User: The target is a BLUF domain-containing protein from an unclassified Polynucleobacter.

Target sequence: MALQTTHPSSGPVGDTELVSLSYVSELKQPLETLELMQLVDLAIARNISLNITGVLSCEGNRFCQIIEGPAAAIETLWSSIKNDQRHYNIFTLGTKKIKQRAFANWSMRLIDSKKMATFNPKLKNGD

Starting nanobody, numbered sequentially: QVQLQESGGGLVQPGGSLRLSCAASGTIVSGSYMGWYRQAPGKERELVASISSRGHTMYAESVEGRFTISRDNVKNTLYLQMNSLKPEDTAMYYCRDFTTKSWGQGTQVTVSS

All structures and changes in binding here are predictions, not measurements.

The first design has F to P at position 98 and T to S at position 99, in CDR3. F98 rests against the target's T33, L34 and M37, while T99 grazes L34. What happens?

Expert: Computed binding goes down sharply, and no reliable pose emerges. Proline may distort the loop as well as removing a large hydrophobic side chain, but the substitutions cannot be judged separately.

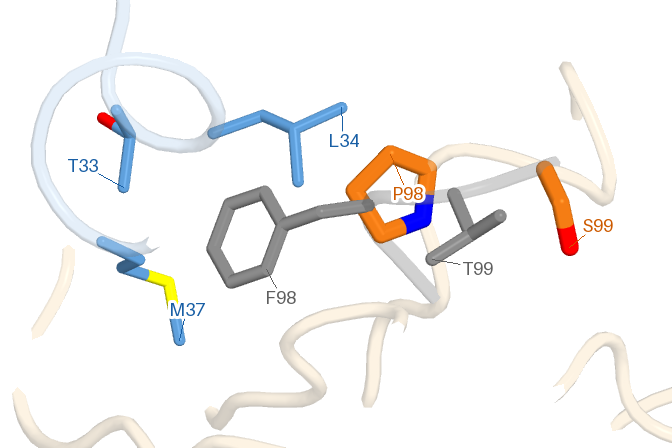
F to P at position 98 and T to S at position 99, overlaid on the parent's pose near target T33, L34 and M37, with old side chains gray, new ones orange and target residues blue. Each close-up shows one of several predicted models, with close polar atoms joined by dashes; some don't hold up in repeat predictions, and the text doesn't count them.

User: What about S to R at position 50, in CDR2? The serine touches the target's M37.

Expert: It underperforms in silico. R50 reaches target T33 as well as M37, but the binder's M58 loses M37. A long, charged side chain probably crowds this hydrophobic spot.

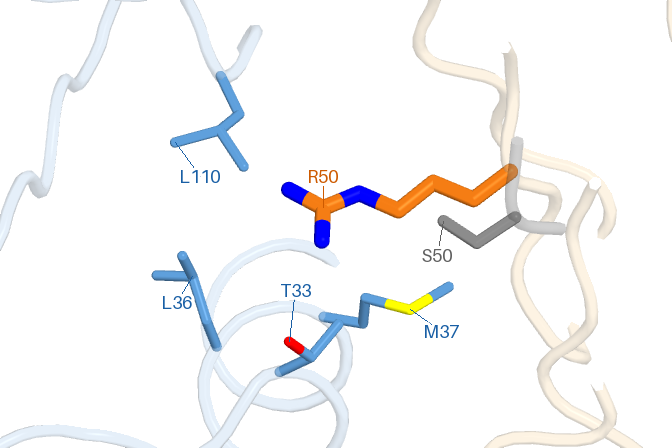
S to R at position 50, with target T33, L36, M37 and L110.

User: Next is Y to F at position 33, in CDR1, with S to D at position 50. Y33 lies against target L34, M37, Q38 and D41, hydrogen bonding to D41; S50 meets M37.

Expert: This is a poorer predicted binder, with no dependable pose. Losing the tyrosine hydroxyl or placing a charge beside the target's M37 could each be responsible.

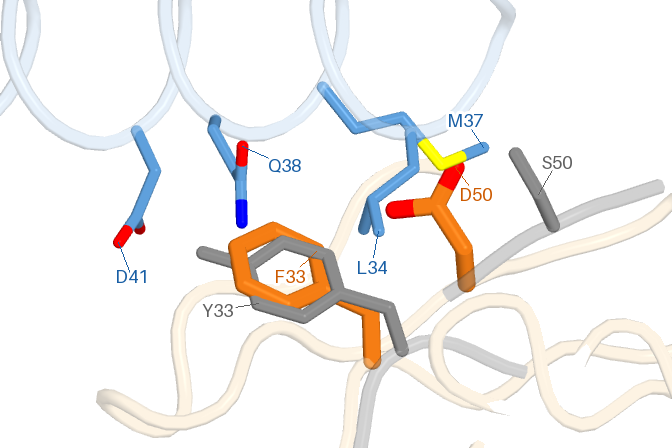
Y to F at position 33 and S to D at position 50, with target L34, M37, Q38 and D41.

User: How about R to K at position 54 and M to F at position 58, both in CDR2? R54 leans on target D41, and M58 on M37 and L110.

Expert: The pair is predicted to be beneficial, and this design becomes the parent. K54 stays against the target's D41, while F58 meets L110, I111 and D112. The ring may cover that loop better, though either substitution could supply the gain.

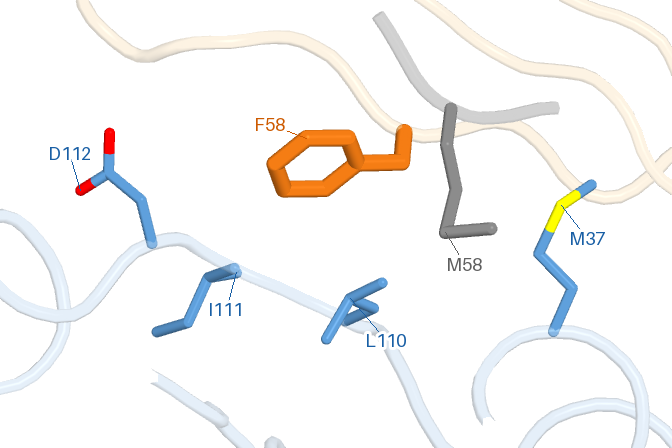
M to F at position 58, with target M37, L110, I111 and D112.

User: And F to L at position 98, where the ring touches target T33, L34 and M37?

Expert: Computed binding is essentially unchanged, so the parent stays. L98 keeps only the target's T33, suggesting that the ring's other contacts are dispensable.

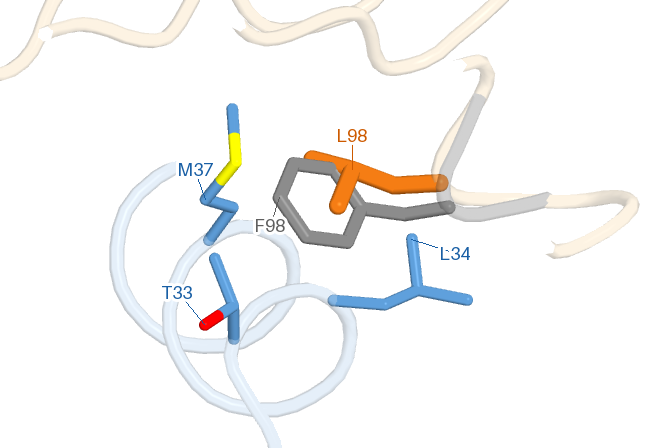
F to L at position 98, with target T33, L34 and M37.

User: What does S to T at position 50 do, beside the target's M37?

Expert: It is predicted to be neutral and is not kept. T50 still touches that methionine, so an extra methyl group apparently fits without adding much.

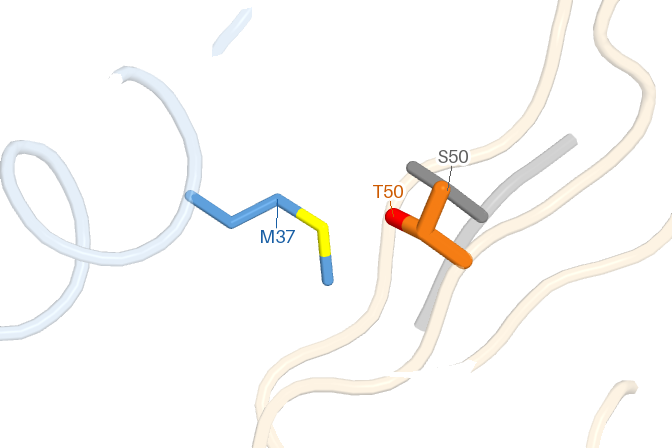
S to T at position 50, with target M37.

User: Now take K to A at position 54 and T to N at position 99. K54 rests on target D41, and T99 brushes L34.

Expert: Computed binding goes down. A54 hardly reaches the target's D41, and N99 remains marginal at L34. Removing a positive charge near the aspartate is a plausible cause, although the asparagine may contribute.

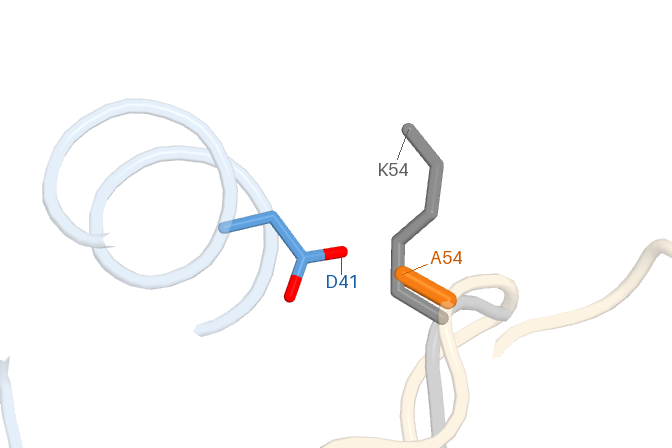
K to A at position 54, with target D41.

User: What about F to Y at position 58? The ring sits against target L110, I111 and D112.

Expert: The design is neither a better nor a poorer predicted binder, and the parent stands. Y58 retains only the target's L110, which may be the contact that matters most among these.

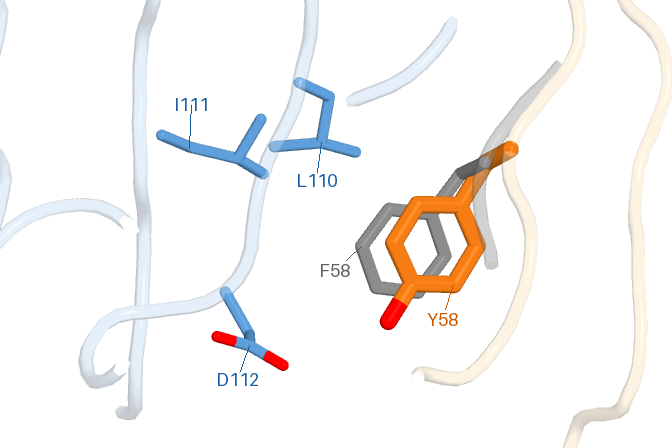
F to Y at position 58, with target L110, I111 and D112.

User: Next come H to N at position 56 and Y to W at position 59, in CDR2. H56 hydrogen bonds to target D41 and touches I44; Y59 has no lasting contact.

Expert: This design outperforms the parent in silico and replaces it. N56 preserves the histidine's contacts, and W59 lies against the target's R109. The binder's framework E61 gains a salt bridge to R109 and contact with target K115. A broad indole suits an arginine neighbor, which may explain the gain, but neither substitution is tested alone.

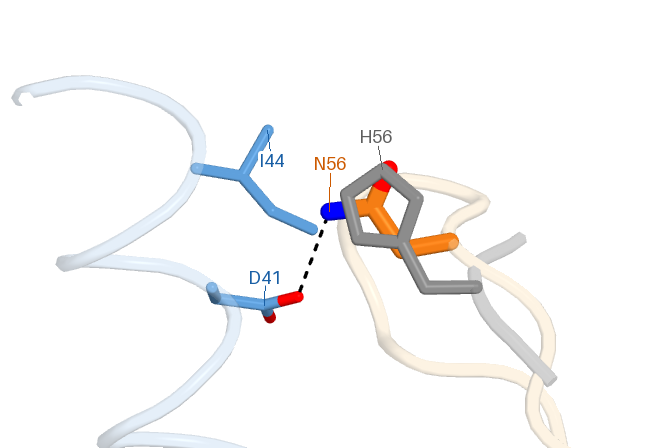
H to N at position 56, with target D41 and I44.

User: What follows from Y to L at position 33? The tyrosine spans target L34, M37, Q38 and D41, with its hydrogen bond to D41.

Expert: That is predicted to be strongly deleterious. L33 touches target T33, L34 and M37, but loses Q38 and D41. The binder's S50 and F98 also lose M37, so the tyrosine probably both anchors the interface and supports its neighbors.

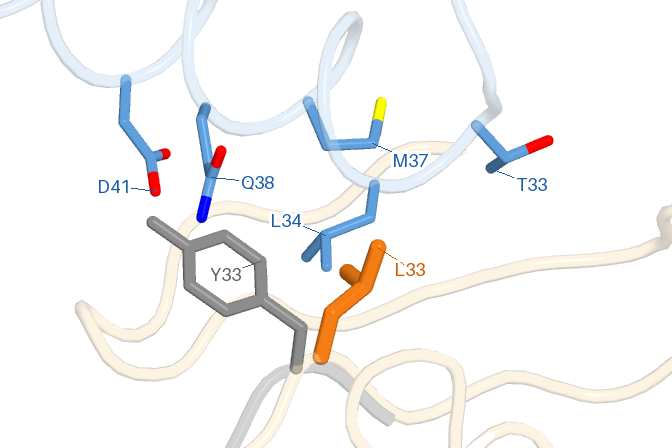
Y to L at position 33, with target T33, L34, M37, Q38 and D41.

User: Consider F to V at position 58 with W to Y at position 59. In this parent, F58 covers target M37, V40 and L110, and W59 meets R109.

Expert: It is a much poorer predicted binder. Neither new residue holds a stable contact, and the binder's E61 loses target R109 and K115. The smaller side chains seem unable to bridge the gap at this edge of the site.

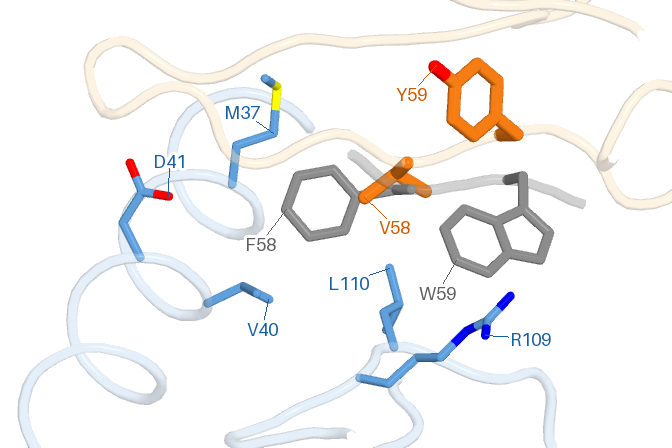
F to V at position 58 and W to Y at position 59, with target M37, V40, D41, R109 and L110.

User: And N to M at position 56 with F to R at position 58? N56 hydrogen bonds to target D41 and touches I44, while F58 covers M37, V40 and L110.

Expert: Computed binding falls steeply, and the pose moves. M56 touches the target's D41 without a hydrogen bond; R58 meets V40 and forms a salt bridge with D41. Binder K101 also pairs with target E32, but binder S50 loses M37, and S52 and K54 lose D41. The new charge pairs evidently fail to replace the original hydrogen bonds and hydrophobic packing.

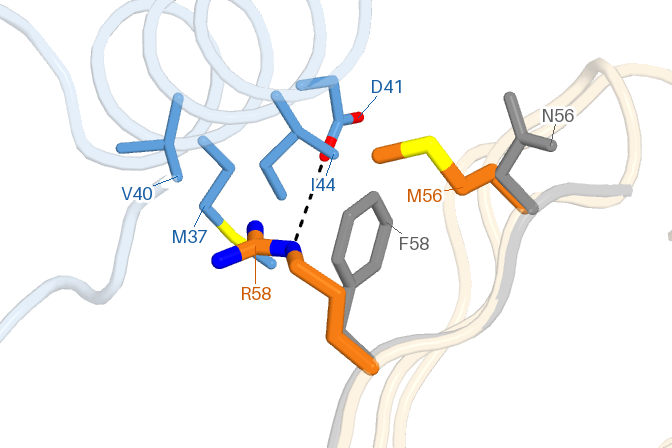
F to R at position 58 and N to M at position 56, with the old binder overlaid on the new pose near target M37, V40, D41 and I44.

User: How does F to T at position 98 fare? The phenylalanine still touches target T33, L34 and M37.

Expert: It underperforms the parent in silico. T98 keeps target T33 and L34 but loses M37, and the binder's F58 loses L110. Threonine may be too small or polar for this spot.

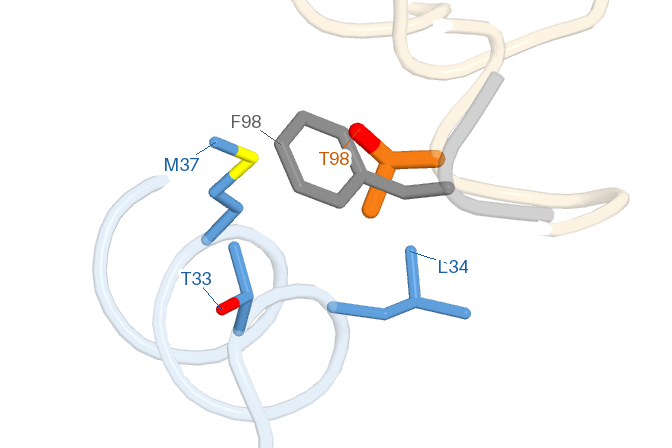
F to T at position 98, with target T33, L34 and M37.

User: What about F to L at position 98 in the current parent, replacing the same ring against target T33, L34 and M37?

Expert: Here computed binding goes up, and the design becomes the parent. L98 again touches only the target's T33, while the binder's framework E64 gains a salt bridge to target K115. The local contacts do not explain the gain. Since this substitution is neutral in the earlier parent, its benefit may depend on N56 and W59.

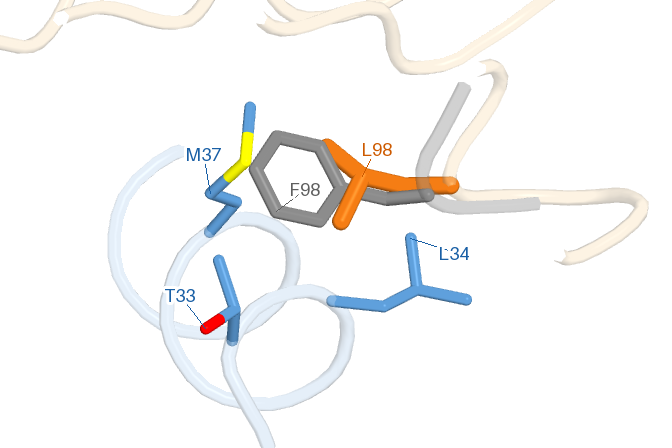
F to L at position 98, with target T33, L34 and M37.

User: Next is S to Y at position 52 with T to S at position 57, in CDR2. S52 hydrogen bonds to target D41; T57 has no persistent contact.

Expert: The design underperforms badly in silico and yields no trustworthy pose. A bulky ring probably cannot fit where serine meets the target's aspartate, though an effect of S57 cannot be excluded.

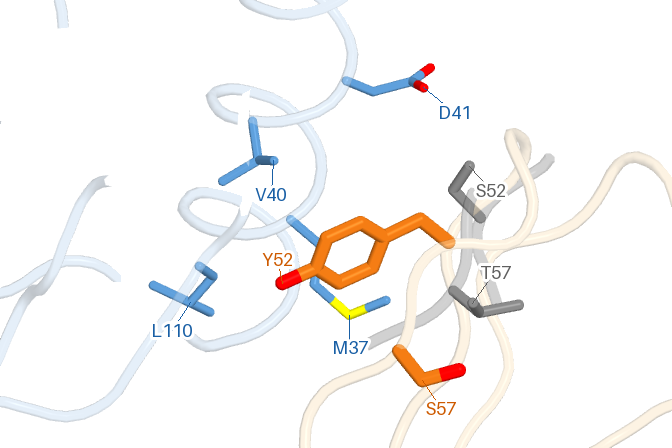
S to Y at position 52 and T to S at position 57, with target M37, V40, D41 and L110.

User: What does Y to F at position 33 do alone? The tyrosine touches target L34, M37 and Q38 and hydrogen bonds to D41.

Expert: It is predicted to be deleterious. F33 still touches all those target residues but cannot make the hydrogen bond, which points to the hydroxyl as valuable in itself.

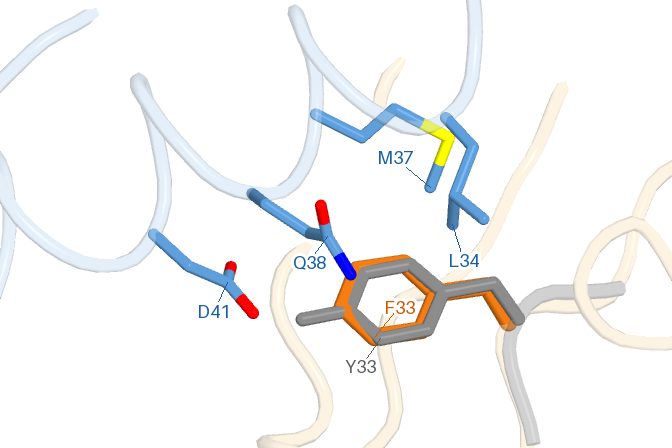
Y to F at position 33, with target L34, M37, Q38 and D41.

User: Which design is best overall, and what does this target want?

Expert: The best carries R to K at position 54, H to N at position 56, M to F at position 58, Y to W at position 59 and F to L at position 98. It is a far better predicted binder than the start, with a confidently modelled interface.

Final sequence: QVQLQESGGGLVQPGGSLRLSCAASGTIVSGSYMGWYRQAPGKERELVASISSKGNTFWAESVEGRFTISRDNVKNTLYLQMNSLKPEDTAMYYCRDLTTKSWGQGTQVTVSS

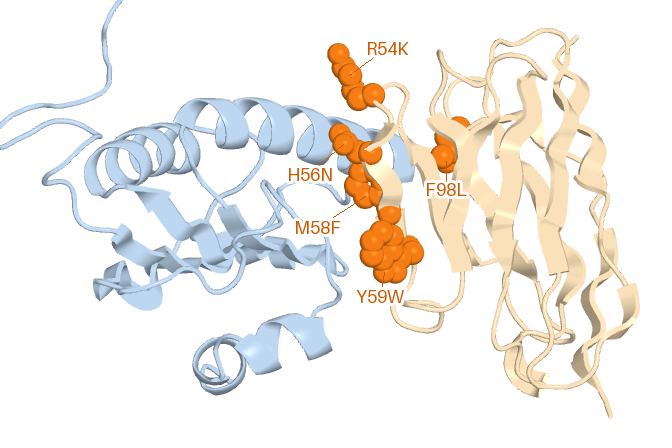
The final complex, with the target pale blue, the binder pale orange and side chains that differ from the start as orange spheres.

The predictions favor surrounding the target's D41 with hydrogen bond donors: tyrosine at binder position 33, serine at 52 and asparagine or histidine at 56, with a positive residue nearby at 54. The hydrophobic patch of target M37, V40 and L110 suits an aromatic ring at binder position 58 and a small, uncharged residue at 50. Leucine at binder position 98 is enough beside target T33. At the edge, the favored design places its W59 against target R109 and its E64 opposite target K115.

The predictions argue against removing the hydroxyl or ring at binder position 33, or putting arginine at 50 or threonine at 98. On the weaker evidence of paired substitutions, they also disfavor aspartate at 50, bulk at 52, alanine at 54, methionine at 56, valine or arginine at 58, and proline at 98.